Tuning an antibody against the J domain of DnaJ

The surface this antibody covers is mostly helical, with acidic and basic side chains set among tyrosines, alanines and a leucine, and a polar loop at one edge. It belongs to the J domain of the chaperone protein DnaJ from Zymomonas mobilis subsp. mobilis.

Target sequence: DYYSLLEVERTADDKTIKTSYRRLAMRYHPDRNPGDSDAEERFKAISEAYDCLKDPQKRAAYDRYG

Starting antibody Fv: VH: QVQLQESGPGLVKPSETLSLTCTVSGGSVDDGRSYWGWIRQPPGKGLEWIGSIFFRRYTKYNPSLKSRVTISVDTSKNQFSLKMNSMTAADTAVYYCARLRLYIDKDSGRLAGLAADYWGQGTLVTVSS VL: QSALTQPPSVSGAPGQRVAISCTGSSANIGAGNYVHWYQQLPRTAPKLLIYGNSNRPSGVPDRFSGSQSGTSASLVITGLQPEDEADYFCQSRDDSQSAGVFGTGTKVTVL

This is the structural model for those sequences.
Amino acid sequence: DYYSLLEVERTADDKTIKTSYRRLAMRYHPDRNPGDSDAEERFKAISEAYDCLKDPQKRAAYDRYG
Amino acid sequence: QVQLQESGPGLVKPSETLSLTCTVSGGSVDDGRSYWGWIRQPPGKGLEWIGSIFFRRYTKYNPSLKSRVTISVDTSKNQFSLKMNSMTAADTAVYYCARLRLYIDKDSGRLAGLAADYWGQGTLVTVSS
Amino acid sequence: QSALTQPPSVSGAPGQRVAISCTGSSANIGAGNYVHWYQQLPRTAPKLLIYGNSNRPSGVPDRFSGSQSGTSASLVITGLQPEDEADYFCQSRDDSQSAGVFGTGTKVTVL
């Protein structure tokens, strides 16, 4: 699930989610990991999770329906 | 403690499709951190990576096998599966499912790659007429 | 598909030191990619022994050590014990295939 991807609790506030996303995005960023398909997959997944969880309406829908 | 268990047929006829399932317990197939992989070993021989799946959709396959292999996840059953088409005698092997983790070199911050830290017990698949 | 080359077998008496080489190429170990090692006891599944060139998972004795230099890696077992009789495999990432690749395997025999 998206919370596991971002290494945060389901109850995490927006600041905690953003801080974790920035740390993970830096770790797996294509510029730091050129040609690494494992890093690329991880980066795409965490970006998708953050795009959902950073938006209060999308987050509420995700928490309700998955 | 994560545990992995393969299930599926031990005998497959040539040209048929192999279908194996790995049941995960003590952890979640949807944990967002693990890669779920299949590795095989012909009797008396070495290990061959087949493929893996991350986050139920990012698949990566051994190039020599990719045209015949599909790996998928069923989160409702906490399982992942291997489907391999067009089996031949050369495909006779012990098939292992595994959990892979992406390791970080703490000193450099570099990714140290995927390693399989939990393995199933393996299941022998024989391809015979 | 390329493989990492290992000697087919090595042997030693109890208490001695054995070393297992894992030779790759510029597309894998020589590209700076890390090496992992697995121990496979007879009729069992492999077990992760060393990851990231030299790190031991919890429960692996310190008589097992790993190193990497150039296009090669090495697993060293000191104080060899009868229970170390097993097959050992190295593994790395091959950049030309964007995939994992295993070594050919080494059988360690305790004399």

Numbering runs sequentially along each chain. All structures and outcomes here are computed, and no experiment backs them.

At the start, heavy-chain F54, F55 and Y58 lie along the target helix bearing E41 to A45, flanked by salt bridges from heavy-chain R57 to target E48 and from heavy-chain K60 to target D38. The CDR-H3 loop covers target R27, Y28, D38 and A39. Each trial makes one or more swaps in the parent sequence, meaning the best design so far.

In trial 1, heavy-chain L111G is predicted to leave the antibody about as potent a binder as the parent sequence. The leucine rests against target Y28, N33 and A39, whereas glycine offers only a backbone hydrogen bond to N33. Heavy-chain L102 picks up target A39, which may help offset the loss. The swap is not kept.

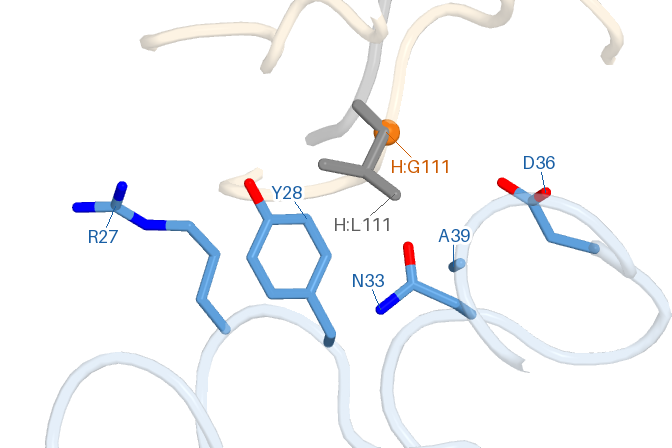
Heavy-chain L111G near target Y28, N33 and A39, with the old side chain in gray, the new residue in orange and the target's residues in blue. Throughout, dashed lines are the polar contacts of just the one model drawn; a bond that most other predictions lack is treated as absent in the text.

Trial 2 makes the light-chain swap Q97L, and the modelled hold on the target is neither noticeably tighter nor looser. Neither side chain at this CDR-L3 position touches the target consistently, so the parent sequence stands.

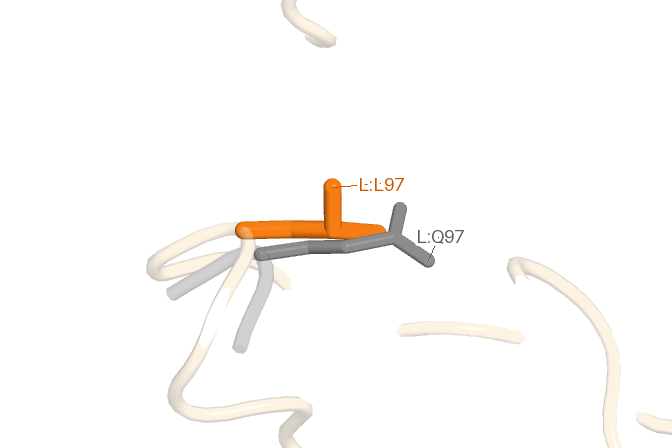
Light-chain Q97L, with no target residue close enough to draw.

The heavy-chain L111M swap of trial 3 seems, in the prediction, to do little. Methionine still covers target Y28 and A39 and trades N33 for D36, while heavy-chain I104 slips off target R27. One hydrophobic side chain apparently serves as well as the other, and leucine stays.

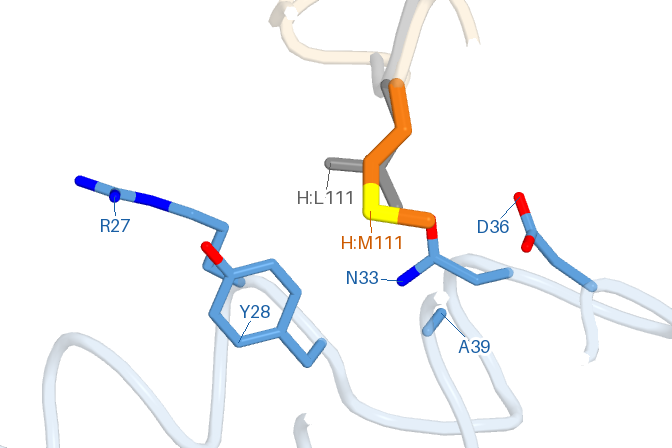
Heavy-chain L111M among target Y28, N33, D36 and A39.

Trial 4 evaluates heavy-chain Y58F/K60S, and the result is a looser predicted binder than the parent sequence. Y58 loses its hydroxyl beside target E41, K44 and A45, and serine replaces the lysine that bonds to target S37 and D38. The variant cannot be placed reliably on the target, so blaming the lost charge is only an inference.

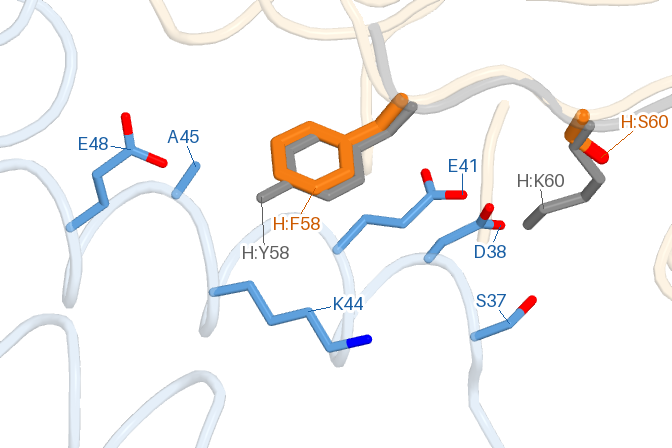
Heavy-chain Y58F/K60S beside target S37, D38, E41, K44 and A45.

Heavy-chain T59E/K60D, in trial 5, probably impairs binding, by the computed result. The new contacts are again uncertain. In the parent sequence T59 grazes target E41 and K60 pairs with target D38, so two acids here would plausibly be repelled. Both swaps are dropped.

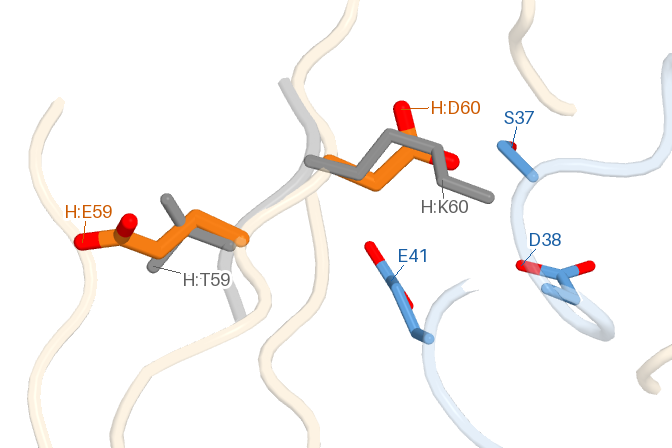
Heavy-chain T59E/K60D laid onto the earlier design's pose, near target S37, D38 and E41.

With heavy-chain L102Y in trial 6, predicted binding improves greatly. The leucine in CDR-H3 touches target Y28 and D38. Tyrosine keeps both, extends to D36 and A39, and hydrogen bonds to D36 and the backbone of A39. A ring with a polar tip seems well suited to this junction of loop and helix, and Y102 enters the parent sequence.

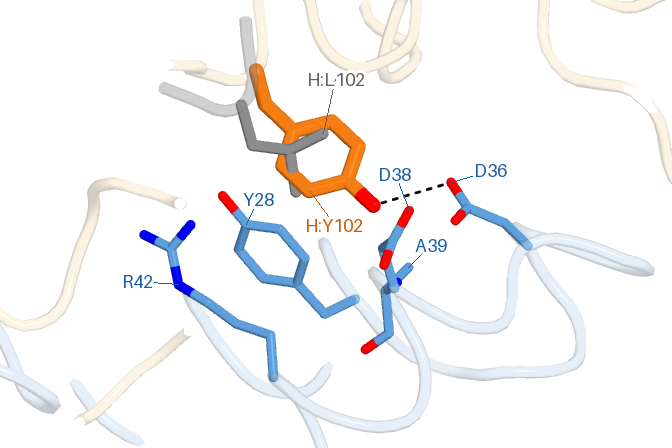
Heavy-chain L102Y with target Y28, D36, D38 and A39.

In trial 7, heavy-chain D30L with light-chain G100A is predicted to make the antibody a more potent binder than the parent sequence. In CDR-H1, residue 30 still bonds to the backbone of target D1, now through its own backbone, and removing an acid beside D1 may ease repulsion. Heavy-chain G32 gains hydrogen bonds to target S4 and R42, while heavy-chain R33 loses a salt bridge to target E7. Light-chain residue 100 makes no lasting contact in either form, but an indirect effect remains possible. Both swaps carry forward.

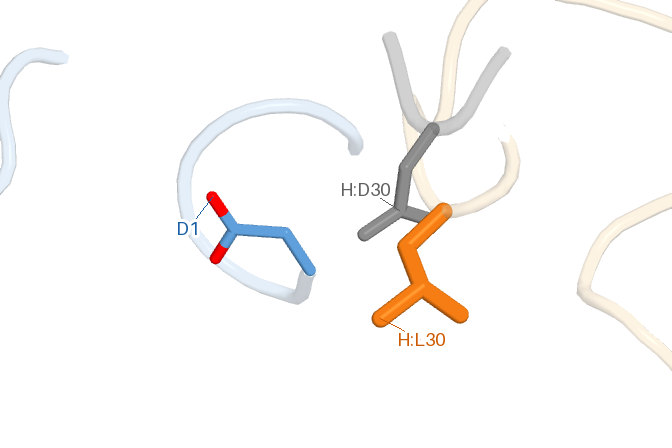
Heavy-chain D30L next to target D1.

Trial 8 makes the heavy-chain swaps Y35N/R57N/T59K, and the modelled hold is far looser. They remove the tyrosine that lies against target D38 and bonds to its backbone, remove the arginine paired with target E48, and add a lysine near target E41. With no trustworthy structure for the variant, the damage cannot be traced to any one swap. None is kept.

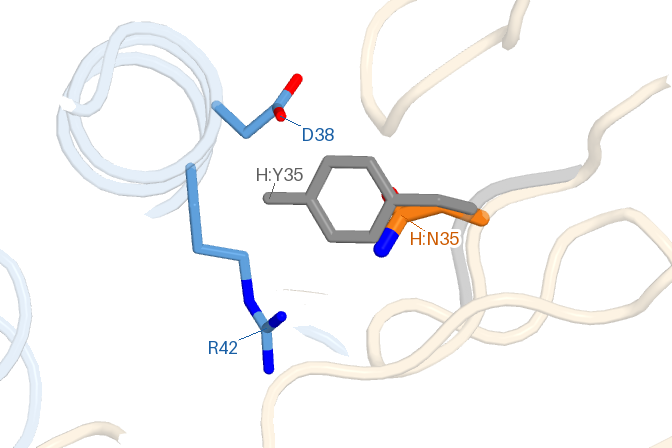
Heavy-chain Y35N laid onto the earlier design's pose, near target D38 and R42.

The heavy-chain L111V/L114F pair of trial 9 seems to hurt predicted binding badly. Valine keeps target Y28 but no longer reaches R27, and phenylalanine sits against target D38 as leucine does. Heavy-chain Y35 loses its grip on target D38, and heavy-chain Y102 its hydrogen bond to target D36. The larger ring may crowd these neighbours, though its effect is not isolated. Both leucines stay.

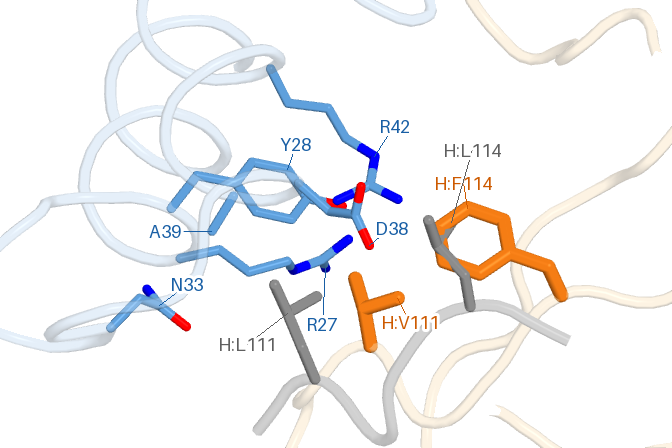
Heavy-chain L111V/L114F with target R27, Y28 and D38.

Trial 10 evaluates heavy-chain F54Y, which gives a looser predicted binder than the parent sequence. Either ring lies against target E41, R42 and A45, and a backbone hydrogen bond to R42 merely passes from heavy-chain G32 to R33. The contacts do not explain the loss, although partly burying a hydroxyl could be costly. Phenylalanine stays.

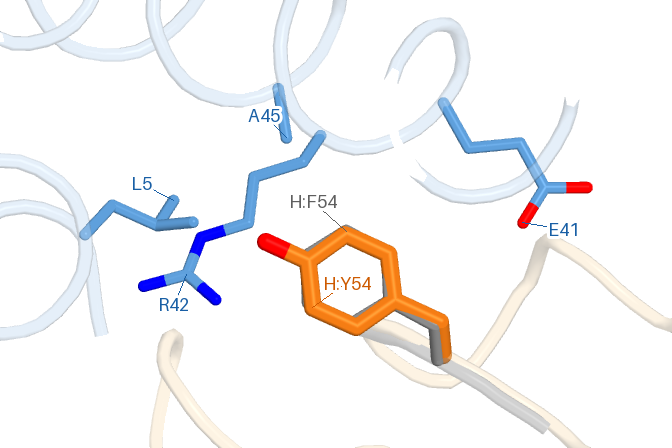
Heavy-chain F54Y among target L5, E41, R42 and A45.

Heavy-chain R33T/Y102L with light-chain D95S, in trial 11, probably improves binding, as modelled. Residue 33 exchanges contact with target E7 for a backbone hydrogen bond to target R42, and light-chain residue 95 gives up a faint touch on target G35. Back as leucine, residue 102 loses its hydrogen bonds and retains only target D38. Meanwhile heavy-chain F54, F55 and L111 gain target L5, E48 and N33, respectively.

This broader packing may outweigh the loss of the tyrosine, though no single swap can take the credit. All three enter the parent sequence, showing that an earlier gain can become dispensable once other positions change.

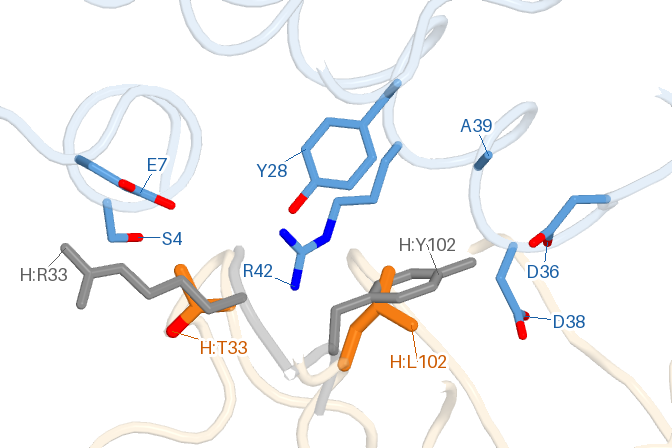
Heavy-chain R33T/Y102L with target E7, Y28, D36, D38, A39 and R42.

With heavy-chain F54M in trial 12, predicted binding worsens. Methionine keeps target E41 and R42 but misses L5 and A45, and heavy-chain F55 comes away from target A45 and E48. Together with F54Y, this suggests a site that prefers a flat, wholly nonpolar ring. The swap is dropped.

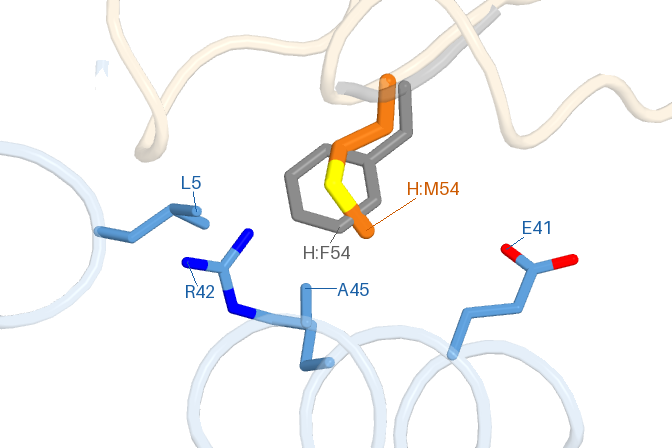
Heavy-chain F54M among target L5, E41, R42 and A45.

In trial 13, heavy-chain Y35D is expected to leave the antibody a less potent binder than the parent sequence. A hydrogen bond to target R42 becomes a salt bridge, but the new carboxylate also sits close to target D38 and E41. Their repulsion likely outweighs the attraction, and the tyrosine stays.

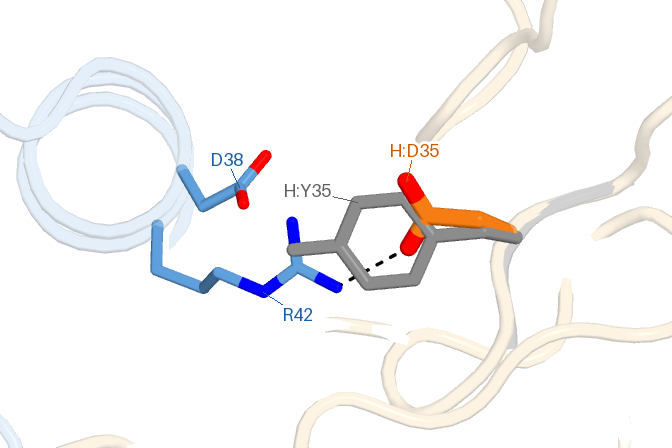
Heavy-chain Y35D beside target D38 and R42.

Trial 14 makes the heavy-chain swaps L30K/K60H, and the computed hold is looser. Residue 30 keeps its backbone bond to target D1. At position 60, salt bridges to target D38 and E41 give way to a hydrogen bond and contact with E41 alone. The shorter, mostly neutral histidine is therefore the likelier cause, and neither swap is kept.

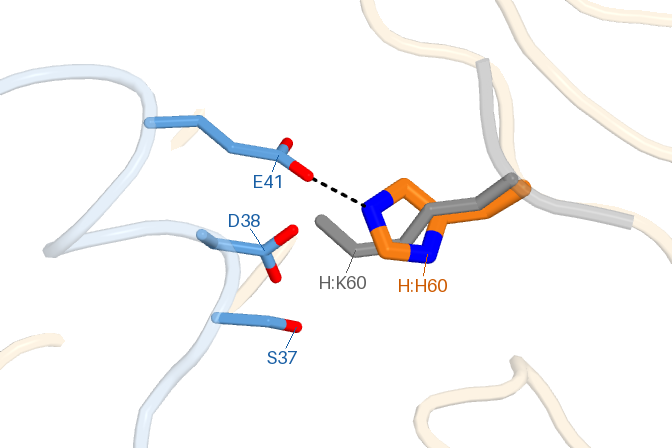
Heavy-chain K60H with target S37, D38 and E41.

The heavy-chain Y58F swap of trial 15 seems to do next to nothing to predicted binding. The ring stays on target E41 and adds K44, while heavy-chain F54 loses target L5. The parent sequence stands, but the hydroxyl looks dispensable. That points to K60S as the problem in trial 4, albeit in a different background.

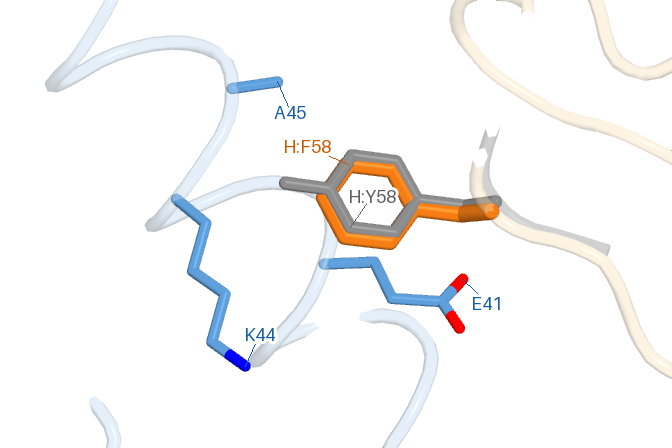
Heavy-chain Y58F beside target E41, K44 and A45.

Trial 16 evaluates heavy-chain I104Y, and the result is a tighter predicted binder than the parent sequence. Both side chains lie against target R27, so no new partner explains the gain. An aromatic face may simply suit arginine's flat, charged end better than isoleucine does. Y104 carries forward.

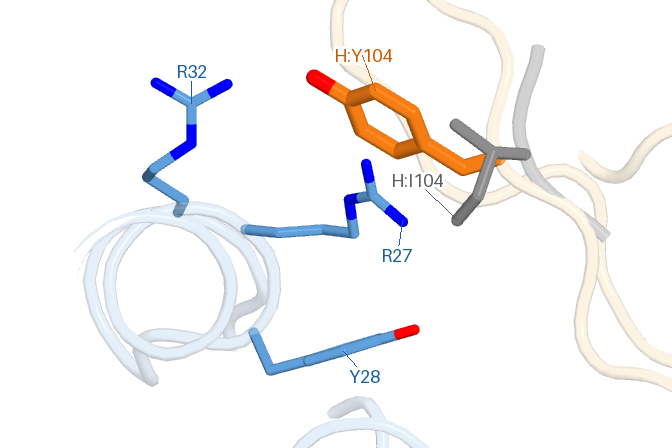
Heavy-chain I104Y near target R27, Y28 and R32.

Heavy-chain L30V/Y104Q/L111N, in trial 17, probably impairs binding, according to the prediction. Valine preserves the backbone bond to target D1, and glutamine still meets target R27, though without a ring. Asparagine replaces leucine's cover of target Y28, N33 and A39 with hydrogen bonds to N33 and D36. Since position 111 tolerates even glycine in trial 1, the lost ring is a reasonable suspect, but it is not tested alone. All three swaps are dropped.

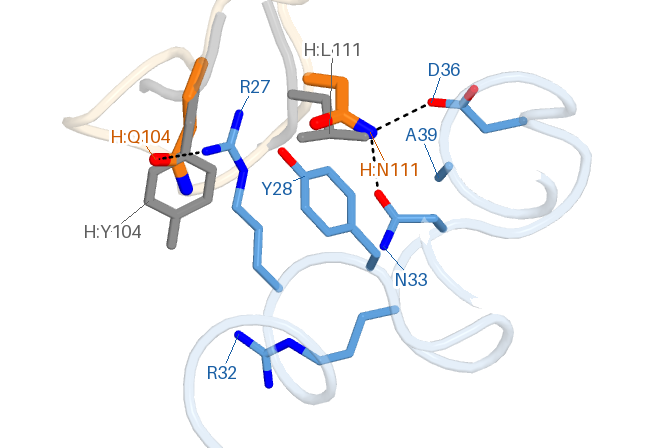
Heavy-chain Y104Q/L111N with target R27, Y28, N33, D36 and A39.

With heavy-chain G32R/Y104F/L114K in trial 18, predicted binding worsens sharply. Each swap looks attractive locally: the arginine forms a salt bridge to target E7, the lysine forms one to target D38, and the phenylalanine touches target Y28 as well as R27. However, the backbone bonds to target D1 and S4 disappear, and heavy-chain F54 leaves target E41 and A45. The long charged side chains may shift how the antibody sits, and the parent sequence stands.

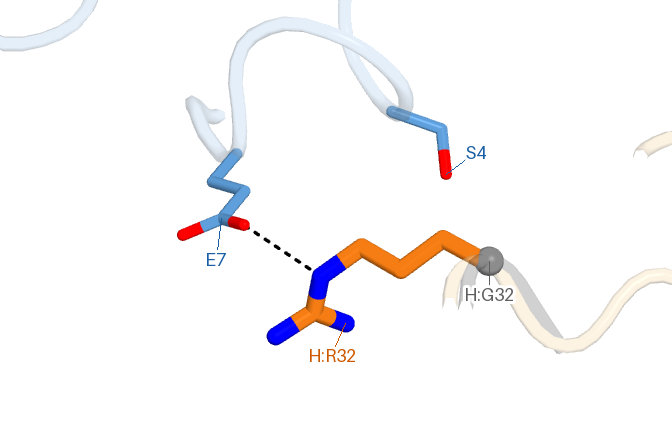
Heavy-chain G32R near target S4 and E7, with the old binder laid onto the new pose.

The best design is thus the one from trial 16, with a confidently modelled interface and far better predicted binding than the start. It carries heavy-chain D30L/R33T/I104Y and light-chain D95S/G100A.

Final sequence: VH: QVQLQESGPGLVKPSETLSLTCTVSGGSVLDGTSYWGWIRQPPGKGLEWIGSIFFRRYTKYNPSLKSRVTISVDTSKNQFSLKMNSMTAADTAVYYCARLRLYYDKDSGRLAGLAADYWGQGTLVTVSS VL: QSALTQPPSVSGAPGQRVAISCTGSSANIGAGNYVHWYQQLPRTAPKLLIYGNSNRPSGVPDRFSGSQSGTSASLVITGLQPEDEADYFCQSRDSSQSAAVFGTGTKVTVL

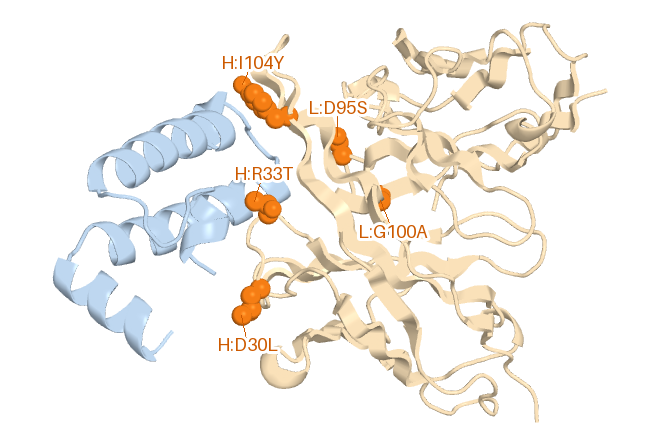
The whole final complex, with the target in pale blue, the antibody in pale orange and the side chains that differ from the start as orange spheres.

Against this target, the predictions favor an interface carried by the heavy chain. Its centre is a pair of nonpolar rings, heavy-chain F54 and F55, over target L5 and A45, and neither tyrosine nor methionine matches phenylalanine at 54. Around them, positive side chains meet the target's acids: heavy-chain K60 at D38 and E41, heavy-chain R57 at E48, and light-chain R93 at D38. Every variant lacking K60 or R57 fares worse, though always alongside other swaps.

Elsewhere on the heavy chain, the predictions favor tyrosine at 104 against target R27, tyrosine at 35 beside target R42, and L30 and G32 with their backbone bonds to target D1 and S4. Heavy-chain position 102 takes tyrosine or leucine depending on the surrounding sequence, 58 takes tyrosine or phenylalanine, and 111 accepts leucine, methionine or glycine. The predictions disfavor acids near target D38 and E41 and, less certainly, bulky or charged replacements for heavy-chain G32 and L114. They also warn against gaining a salt bridge at the expense of the central packing.